Engineer: The target is an HNH nuclease domain-containing protein from Pseudomonadota, possibly one domain of it, and the binder is a nanobody.

Target: MEEQWKQISNWPHYAVSNCGRIKRLTTVKSGIAGAILSQFLVCGYPSVNFTDTGRRKSVRVHRLVAEAFLPRPKGTTEVNHIDATRSNNQVSNLEWVSASGNRKHGYDHGANDAKGERNGHSKLTEQGVREIRSRVPLTRSAQAELATKYGISVATVMDVAAKRTWKHVE

Starting binder: QVQLAESGGGLVQPGGSLRLSCSASGGSFNFLAMGWYRQAPGKQRELVASILTADGGTTNYADSVKGRFTISRDNVEKRVYLEMNNLKPEDTAVYYCNAIGTTKEYWGQGTQVTVSS

A model of the two together, with the target as the first chain:
């Protein structure tokens, strides 16, 4: 599938792709035209920072993709990850849902029922994902080291290494 | 295949004016933005000016050219222009047209602008 880009209507200097990437369309001190924005987690959701004259905002990537590429049914207000993988923001993995429908989906998949401890406190960034993947194949000690370094489980390290998560990062 | 072609460069005295033009050819295309970059010998390429294709045509300028340069766009002919007034020796560079499409970025071959007394 060829990557397609749409300008973001409330942030005209930025565009979003159907693969979950964000680019700057103009050059300023904070960004170069054509540059792909780095992503970071906010409460477990991949996010980007937008900067415009007189304003700055962190915006969630999955919502940007859905708003640009998915028709929004009446009564839907939230965007759900169909495979429950918050880092998989390609358009085919996203759907508009109602608030009650979104809570049910998350509950059924256990995404919101983790023990509640340290959820959303991961230090994992795109740079961390690239580090994990650069060290494949991972020894058991490397798995533990990376899990500790980024505040994630060994299972999560292996999901990243296998490209089951963070599929937008190479 | 999309190609960008610049014209209007040349030699001019300090305080003079030039108008650069960039045209796109080679197929049907939709750009998200167009602009001008420049590169002087031994220096990094830098943005001069850019213009969005959306309604309103938001513009952006390098601080060094604000008030002297004006970018504009012809929506019908898919051209972008750079009006350069009150030119200074430090404006001497190769000027490149740039366009950001939906799938890729395009660059022209460049046109030389020389400001010399």
């Amino acid at each position: 599938m060829e990557e397609q880009w749409k300008q973001i209507s409330n942030w005209p200097h930025y565009a979003v792709s159907n693969c979950g990437r964000i680019k700057r369309l103009t050059t300023v001190k904070s960004g170069i035209a054509g540059a792909i924005l780095s992503q970071f987690l906010v409460c477990g959701y991949p996010s980007v920072n937008f900067t415009d004259t007189g304003r700055r905002k962190s915006v969630r990537v999955h919502r940007l993709v859905a708003e640009a590429f998915l028709p929004r049914p009446k009564g839907t207000t939230e965007v759900n990850h169909i495979d429950a993988t918050r880092s998989n923001n390609q358009v085919s993995n996203l759907e508009w849902v109602s608030a009650s429908g979104n809570r049910k989906h998350g509950y059924d998949h256990g995404a919101n029922d983790a023990k509640g401890e340290r959820n959303g406190h991961s230090k994992l960034t795109e740079q961390g994902v690239r580090e994990i993947r650069s060290r494949v194949p991972l020894t058991r000690s490397a798995q533990a080291e990376l899990a500790t370094k980024y505040g994630i489980s060994v299972a999560t390290v292996m999901d990243v290494a296998a490209k089951r998560t963070w599929k937008h990062v190479e | 295949q999309v190609q960008l072609a610049e014209s209007g460069g040349g030699l001019v005295q300090p305080g003079g004016s030039l108008r650069l033009s960039c045209s796109a050819s080679g197929g049907s295309f939709n750009f998200l933005a167009m602009g001008w970059y420049r590169q002087a010998p031994g220096k990094q390429r830098e943005l001069v000016a850019s213009i969005l294709t959306a309604d309103g045509g938001t513009t952006n300028y390098a601080d060094s050219v604000k008030g002297r340069f004006t970018i504009s766009r012809d929506n019908v002919e898919k051209r972008v222009y750079l009006e350069m007034n009150n030119l200074k020796p430090e404006d001497t560079a190769v000027y490149y047209c740039n366009a950001i499409g939906t799938t890729k970025e395009y660059w022209g071959q460049g046109t030389q602008v020389t400001v010399s007394s």

Which site are we considering?

Analyst: A patch of strands and loops near the target's N terminus. None of these binders has been made or tested; structures and binding effects alike are predictions. Numbering runs sequentially along each chain, not by an antibody scheme.

Engineer: How does L32R/S50R/A54R, in CDR1 and CDR2, affect the binder's affinity?

Analyst: Predicted affinity decreases. Three uncharged side chains become long, positive arginines. The binder has no reliable placement before or after, so contacts cannot explain the decline. The starting design remains the baseline, meaning the best so far.

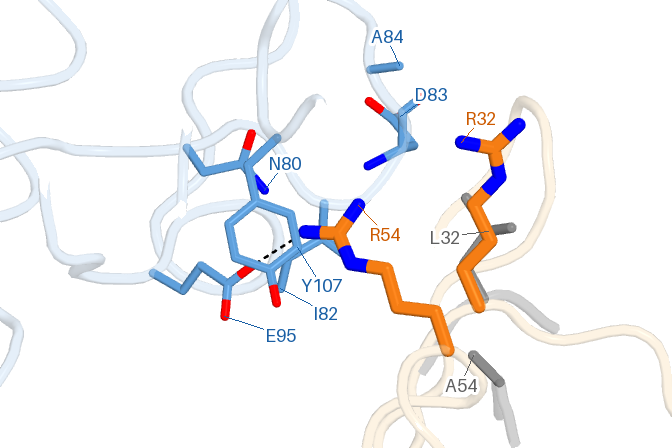
L32R and A54R near target N80, D83, E95 and Y107, with the old binder laid onto the new pose, old side chains gray, new ones orange and target residues blue. Dashes in these pictures mark polar contacts in a single prediction; the text follows the consensus of the predictions, so the two can differ.

Engineer: Is binding worse or better with T58D in CDR2?

Analyst: Worse, by prediction. This adds a negative charge, but neither version docks convincingly, so I cannot assign it a target partner. The baseline keeps T58.

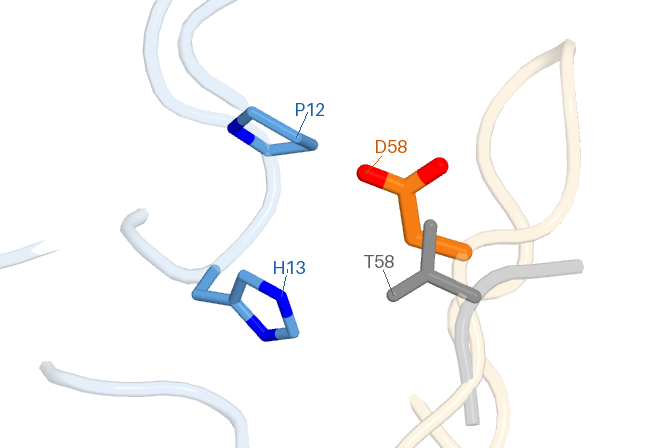
T58D with target P12 and H13.

Engineer: Explain what T102L, in CDR3, does to binding.

Analyst: It is predicted to impair binding. Leucine removes a hydroxyl and adds hydrophobic bulk. The binding mode stays uncertain, leaving no structural explanation, and the replacement is dropped.

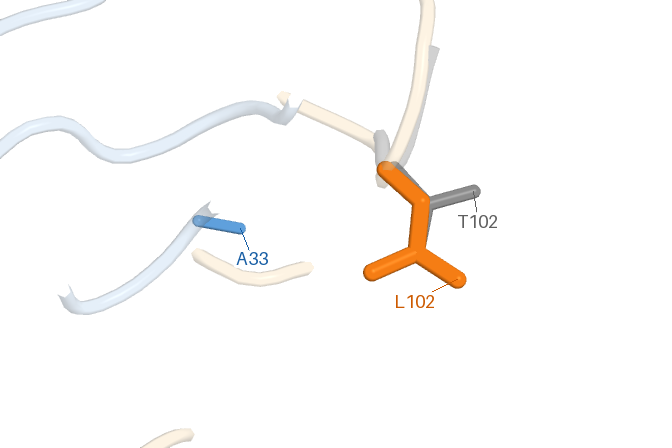
T102L near target A33, with the old binder laid onto the new pose.

Engineer: Rate L52H/A54T/T102V: helps, hurts, or neutral?

Analyst: It hurts predicted binding. Two CDR2 positions become more polar while a CDR3 position loses its hydroxyl. Without a dependable pose or separate replacements, I cannot apportion the effect. The baseline stands.

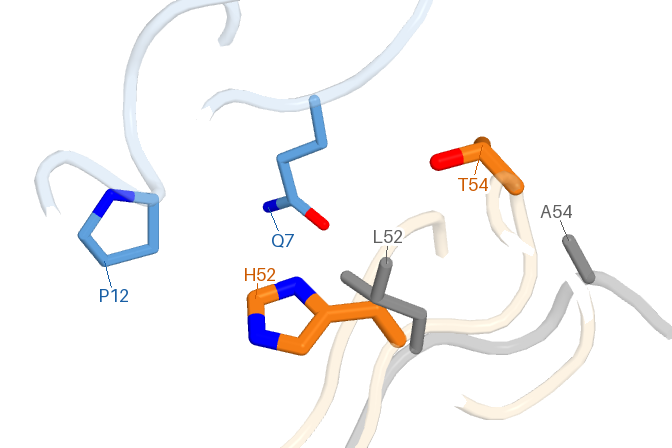
L52H and A54T near target Q7 and P12, with the old binder laid onto the new pose.

Engineer: Evaluate the effect of L32A/G101Q/T102V on affinity.

Analyst: Computed affinity decreases. CDR1 loses hydrophobic bulk, while CDR3 gives up a flexible glycine and a hydroxyl. This design also finds no clear placement, so the cause is unresolved and we keep the starting sequence.

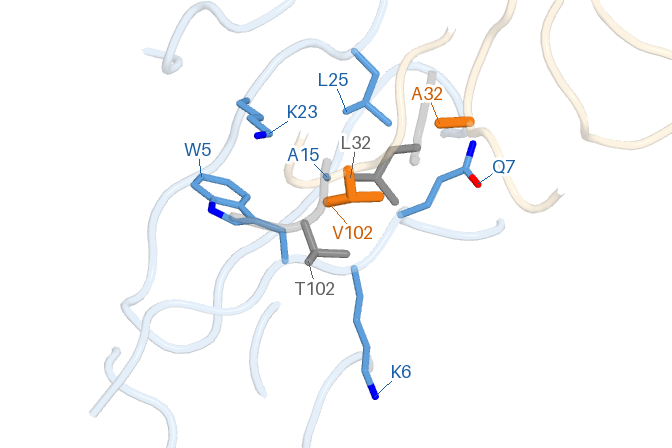
T102V and L32A with target W5, Q7, K23 and L25.

Engineer: Is binding worse or better with M34A in CDR1?

Analyst: Far better, in the prediction, and the binder now takes a defined pose. Yet binder A34 makes no consistent contact with the target. This position usually points into a nanobody's core, so a smaller side chain may let the loops sit differently, though that is an inference. M34A enters the baseline.

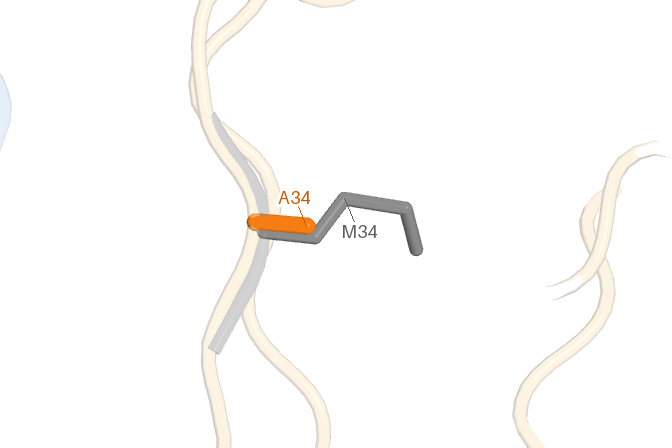
M34A, with no target residue close enough to be drawn.

Engineer: What does T102F do to binding?

Analyst: It greatly impairs modelled binding. In the baseline, the backbone of binder T102 hydrogen-bonds to the backbone of target W5, a strand residue. With phenylalanine, the pose becomes unreliable. That bond needs no particular side chain, but a large ring may obstruct the close approach it requires. T102 stays.

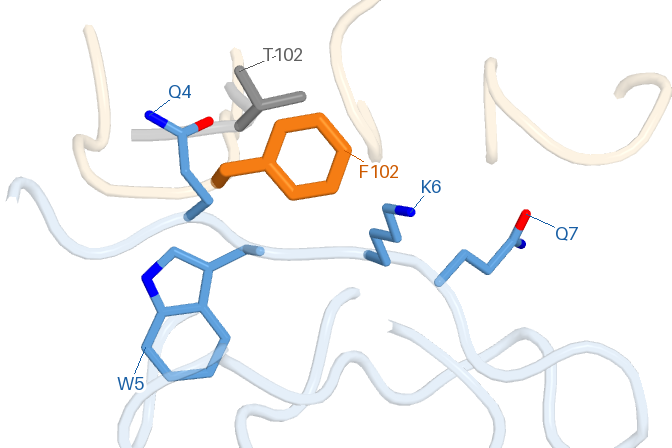
T102F near target Q4, W5, K6 and Q7, with the variant laid onto the earlier pose.

Engineer: Does N30D/A54S/T58G help, hurt, or make no difference?

Analyst: It helps predicted binding. In CDR2, A54 only grazes target Q7, whereas serine, with its added hydroxyl, hydrogen-bonds to it. Binder G58 gives up threonine's faint contact with target H13, and binder D55 stops resting against target P12. Position 30, in CDR1, has no lasting contact either way. The new bond plausibly contributes, but no design isolates it. All three replacements join the baseline.

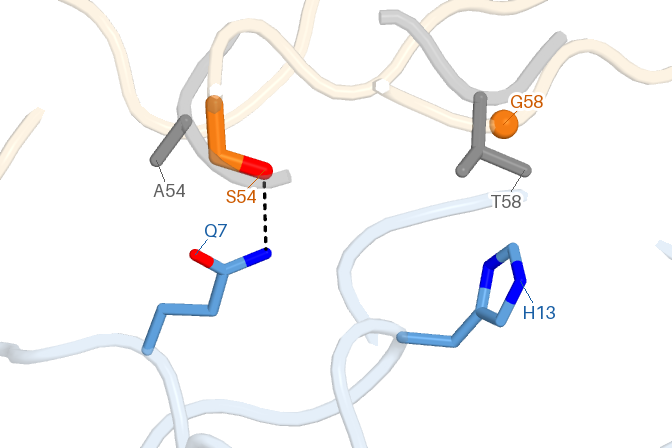
A54S and T58G with target Q7 and H13.

Engineer: What is the effect of L32I/T102N/T103L on affinity?

Analyst: Predicted affinity falls sharply, and the pose changes. Binder L32 lies against target W5 and L25, whereas I32 meets Q7 and P12. Binder position 102 trades its backbone bond with target W5 for one with Q7. Binder T103 rests on target E2, while L103 contacts W5, K6, Q7 and L25 and makes a backbone hydrogen bond to Q7. These new contacts apparently do not compensate for the old arrangement, though no single replacement can be blamed. None is kept.

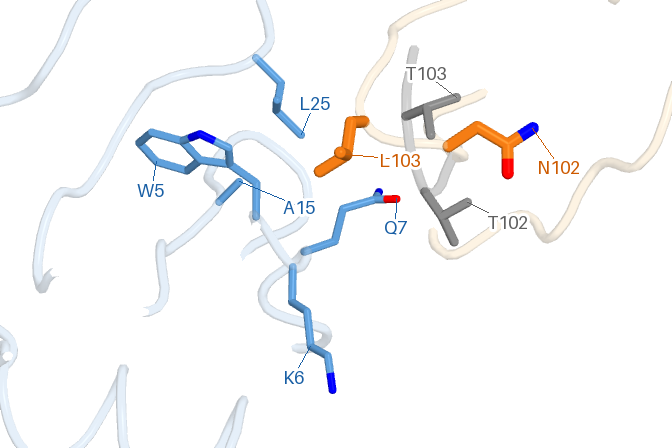
T103L and T102N near target W5, K6, Q7 and L25, with the old binder laid onto the new pose.

Engineer: Is binding worse or better with L52I/T53N/T102N?

Analyst: Worse, as modelled. Binder L52 spans target P12, H13, L25 and T26; isoleucine, which branches nearer the backbone, reaches only P12 and H13. Binder N53 brushes target Q7, where T53 has no stable contact, and binder S54 loses its bond to Q7. Binder N102 preserves the backbone bond with target W5. Either the reduced packing or the lost bond could matter. The baseline is unchanged.

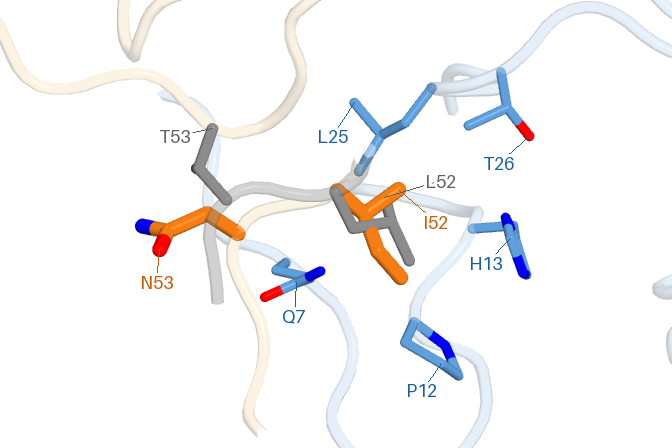
L52I and T53N with target Q7, P12, H13, L25 and T26.

Engineer: Explain what S54I does to binding.

Analyst: It is expected to impair binding severely. Serine's hydrogen bond to target Q7 disappears, and isoleucine sits against target W5 in a different pose. I infer that a small polar group suits the glutamine's amide better than a bulky hydrocarbon does. We keep S54.

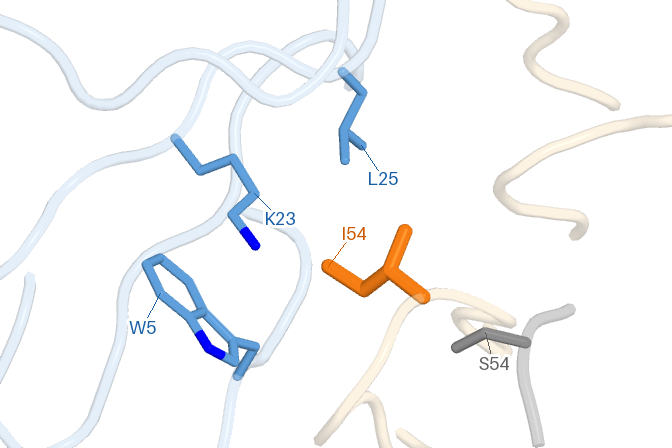
S54I near target W5, K23 and L25, with the old binder laid onto the new pose.

Engineer: Rate I100N, in CDR3: helps, hurts, or neutral?

Analyst: It hurts predicted binding badly. Binder I100 nestles against target L25 and A33, both nonpolar, while the asparagine design has no trustworthy placement. A polar amide is probably a poor substitute on this hydrophobic patch. I100 stays.

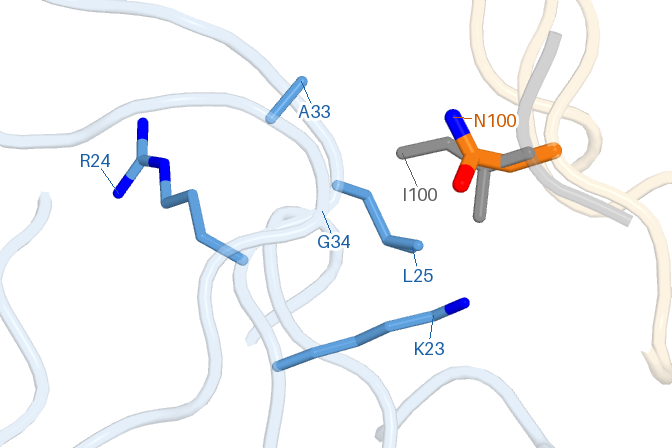
I100N with target K23, R24, L25, A33 and G34.

Engineer: Evaluate the effect of E105D, also in CDR3, on affinity.

Analyst: Predicted affinity increases. Binder E105 merely skims target G34, whereas D105 forms a salt bridge with target K23. The charge is the same, so the shorter side chain seems to position its carboxylate better for the lysine. E105D is carried forward.

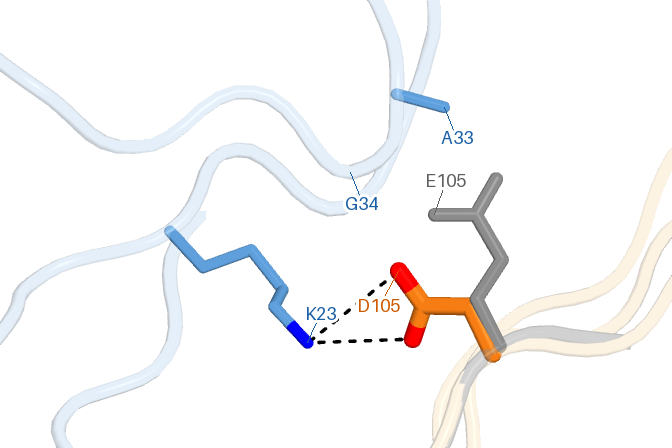
E105D with target K23, A33 and G34.

Engineer: Is binding worse or better with I100V?

Analyst: Worse, in the computation. Valine, one carbon smaller, retains contact with target L25 but loses A33. Elsewhere, binder Y37 gains packing against target T27, and binder S50 against target T26, apparently without making up the difference. Reach seems to matter alongside hydrophobicity, and the baseline retains isoleucine.

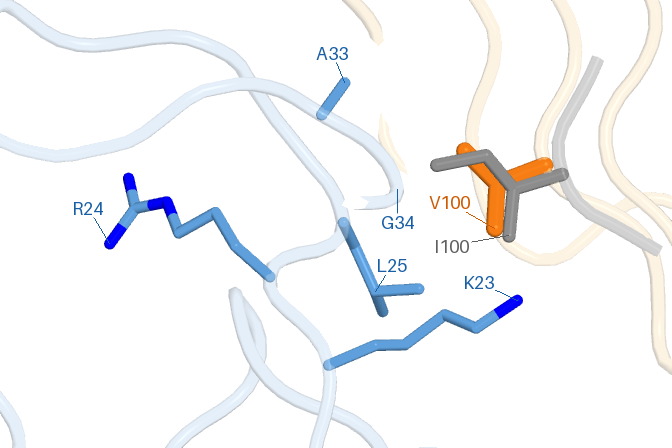
I100V with target K23, R24, L25, A33 and G34.

Engineer: What does D105Y do to binding?

Analyst: It strongly impairs predicted binding. Tyrosine is large and neutral, so it cannot reproduce the salt bridge with target K23, and the binder no longer docks convincingly. That supports the idea that this spot prefers a short acid. D105 remains.

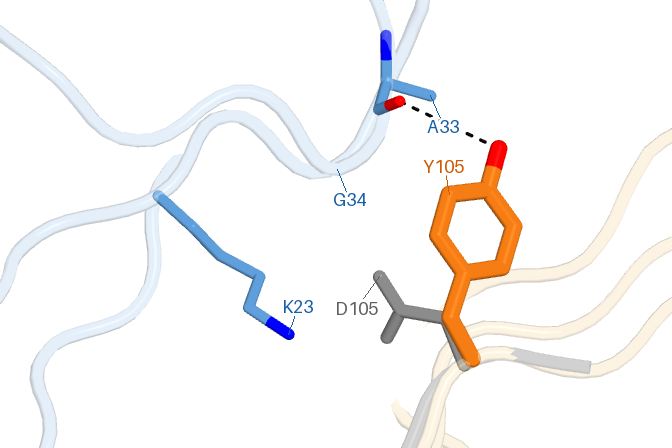
D105Y with target K23, A33 and G34.

Engineer: How would you rate T103V: helpful, harmful, or neutral?

Analyst: Neutral, with predicted binding about the same. Binder T103 lightly touches target E2, E3, Q4 and W5, while valine settles against E2. The two side chains have similar shapes, which suggests the hydroxyl contributes little. With no clear gain, the baseline keeps threonine.

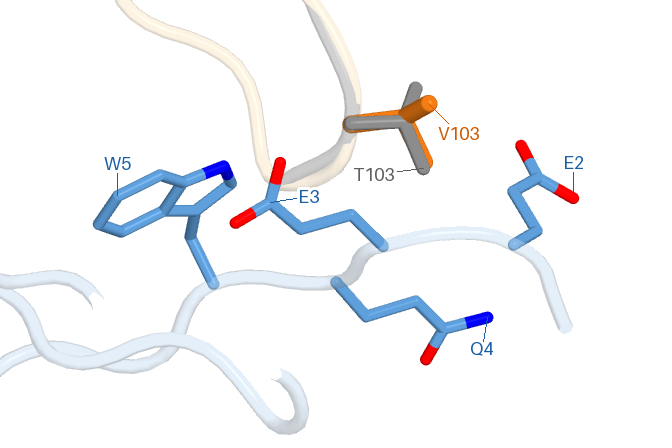
T103V with target E2, E3, Q4 and W5.

Engineer: How does I100Y affect affinity?

Analyst: Computed affinity drops steeply. Isoleucine's fit against target L25 and A33 gives way to an uncertain pose. Tyrosine may be too bulky here, just as valine seems too short and asparagine too polar. The replacement is not kept.

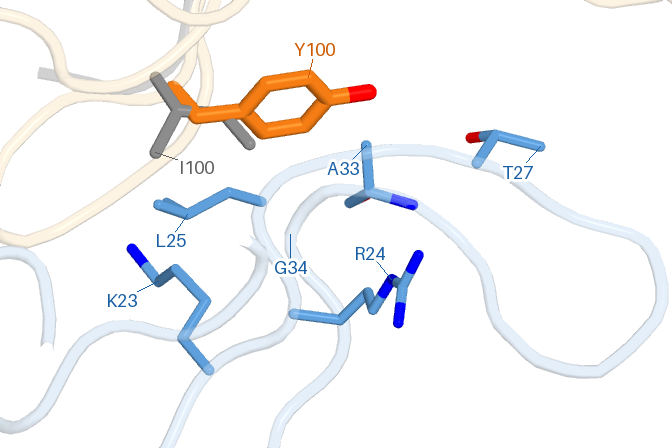
I100Y near target K23, L25, T27 and A33, with the variant laid onto the earlier pose.

Engineer: Which design is best overall?

Analyst: The one carrying N30D/M34A/A54S/T58G/E105D. Its predicted binding is far better than the starting design's, and its interface is modelled with confidence.

Final binder: QVQLAESGGGLVQPGGSLRLSCSASGGSFDFLAAGWYRQAPGKQRELVASILTSDGGGTNYADSVKGRFTISRDNVEKRVYLEMNNLKPEDTAVYYCNAIGTTKDYWGQGTQVTVSS

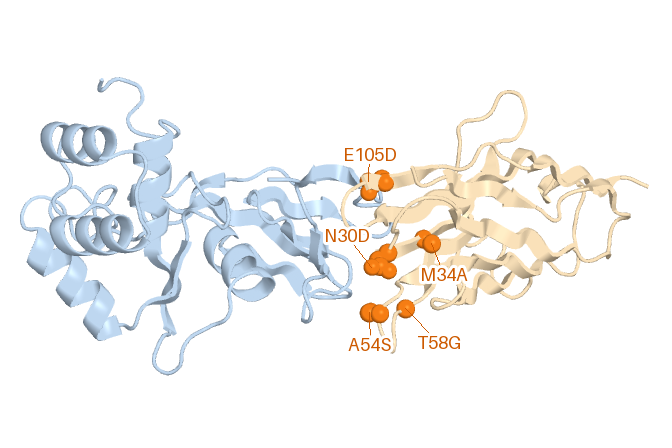
The whole final complex, with the target pale blue, the binder pale orange and side chains that differ from the start as orange spheres.

Engineer: What does this target want from a binder?

Analyst: The predictions favor fitted aliphatic side chains around target L25. Binder L32, A33, L52 and I100 all meet it, with L32 also reaching target W5, L52 covering target P12, H13 and T26, and I100 extending to target A33. The evidence is clearest for I100, because the leucines change only alongside other residues.

Around that patch, they favor precise polar contacts: a serine at binder 54 for target Q7, a short acid at binder 105 for target K23, and threonine at binder 102, whose backbone pairs with target W5. The binder's framework also engages target T27, through packing from L47 and hydrogen bonds from Y37 and N60, though no design varies those positions. Away from direct contact, alanine at binder 34 is strongly favored over methionine, presumably for its effect on the binder's shape.

In the binder, the predictions argue against shorter, polar or aromatic side chains at 100, large hydrophobic ones at 54 or 102, and an aromatic in place of the acid at 105. Position 103 tolerates either threonine or valine.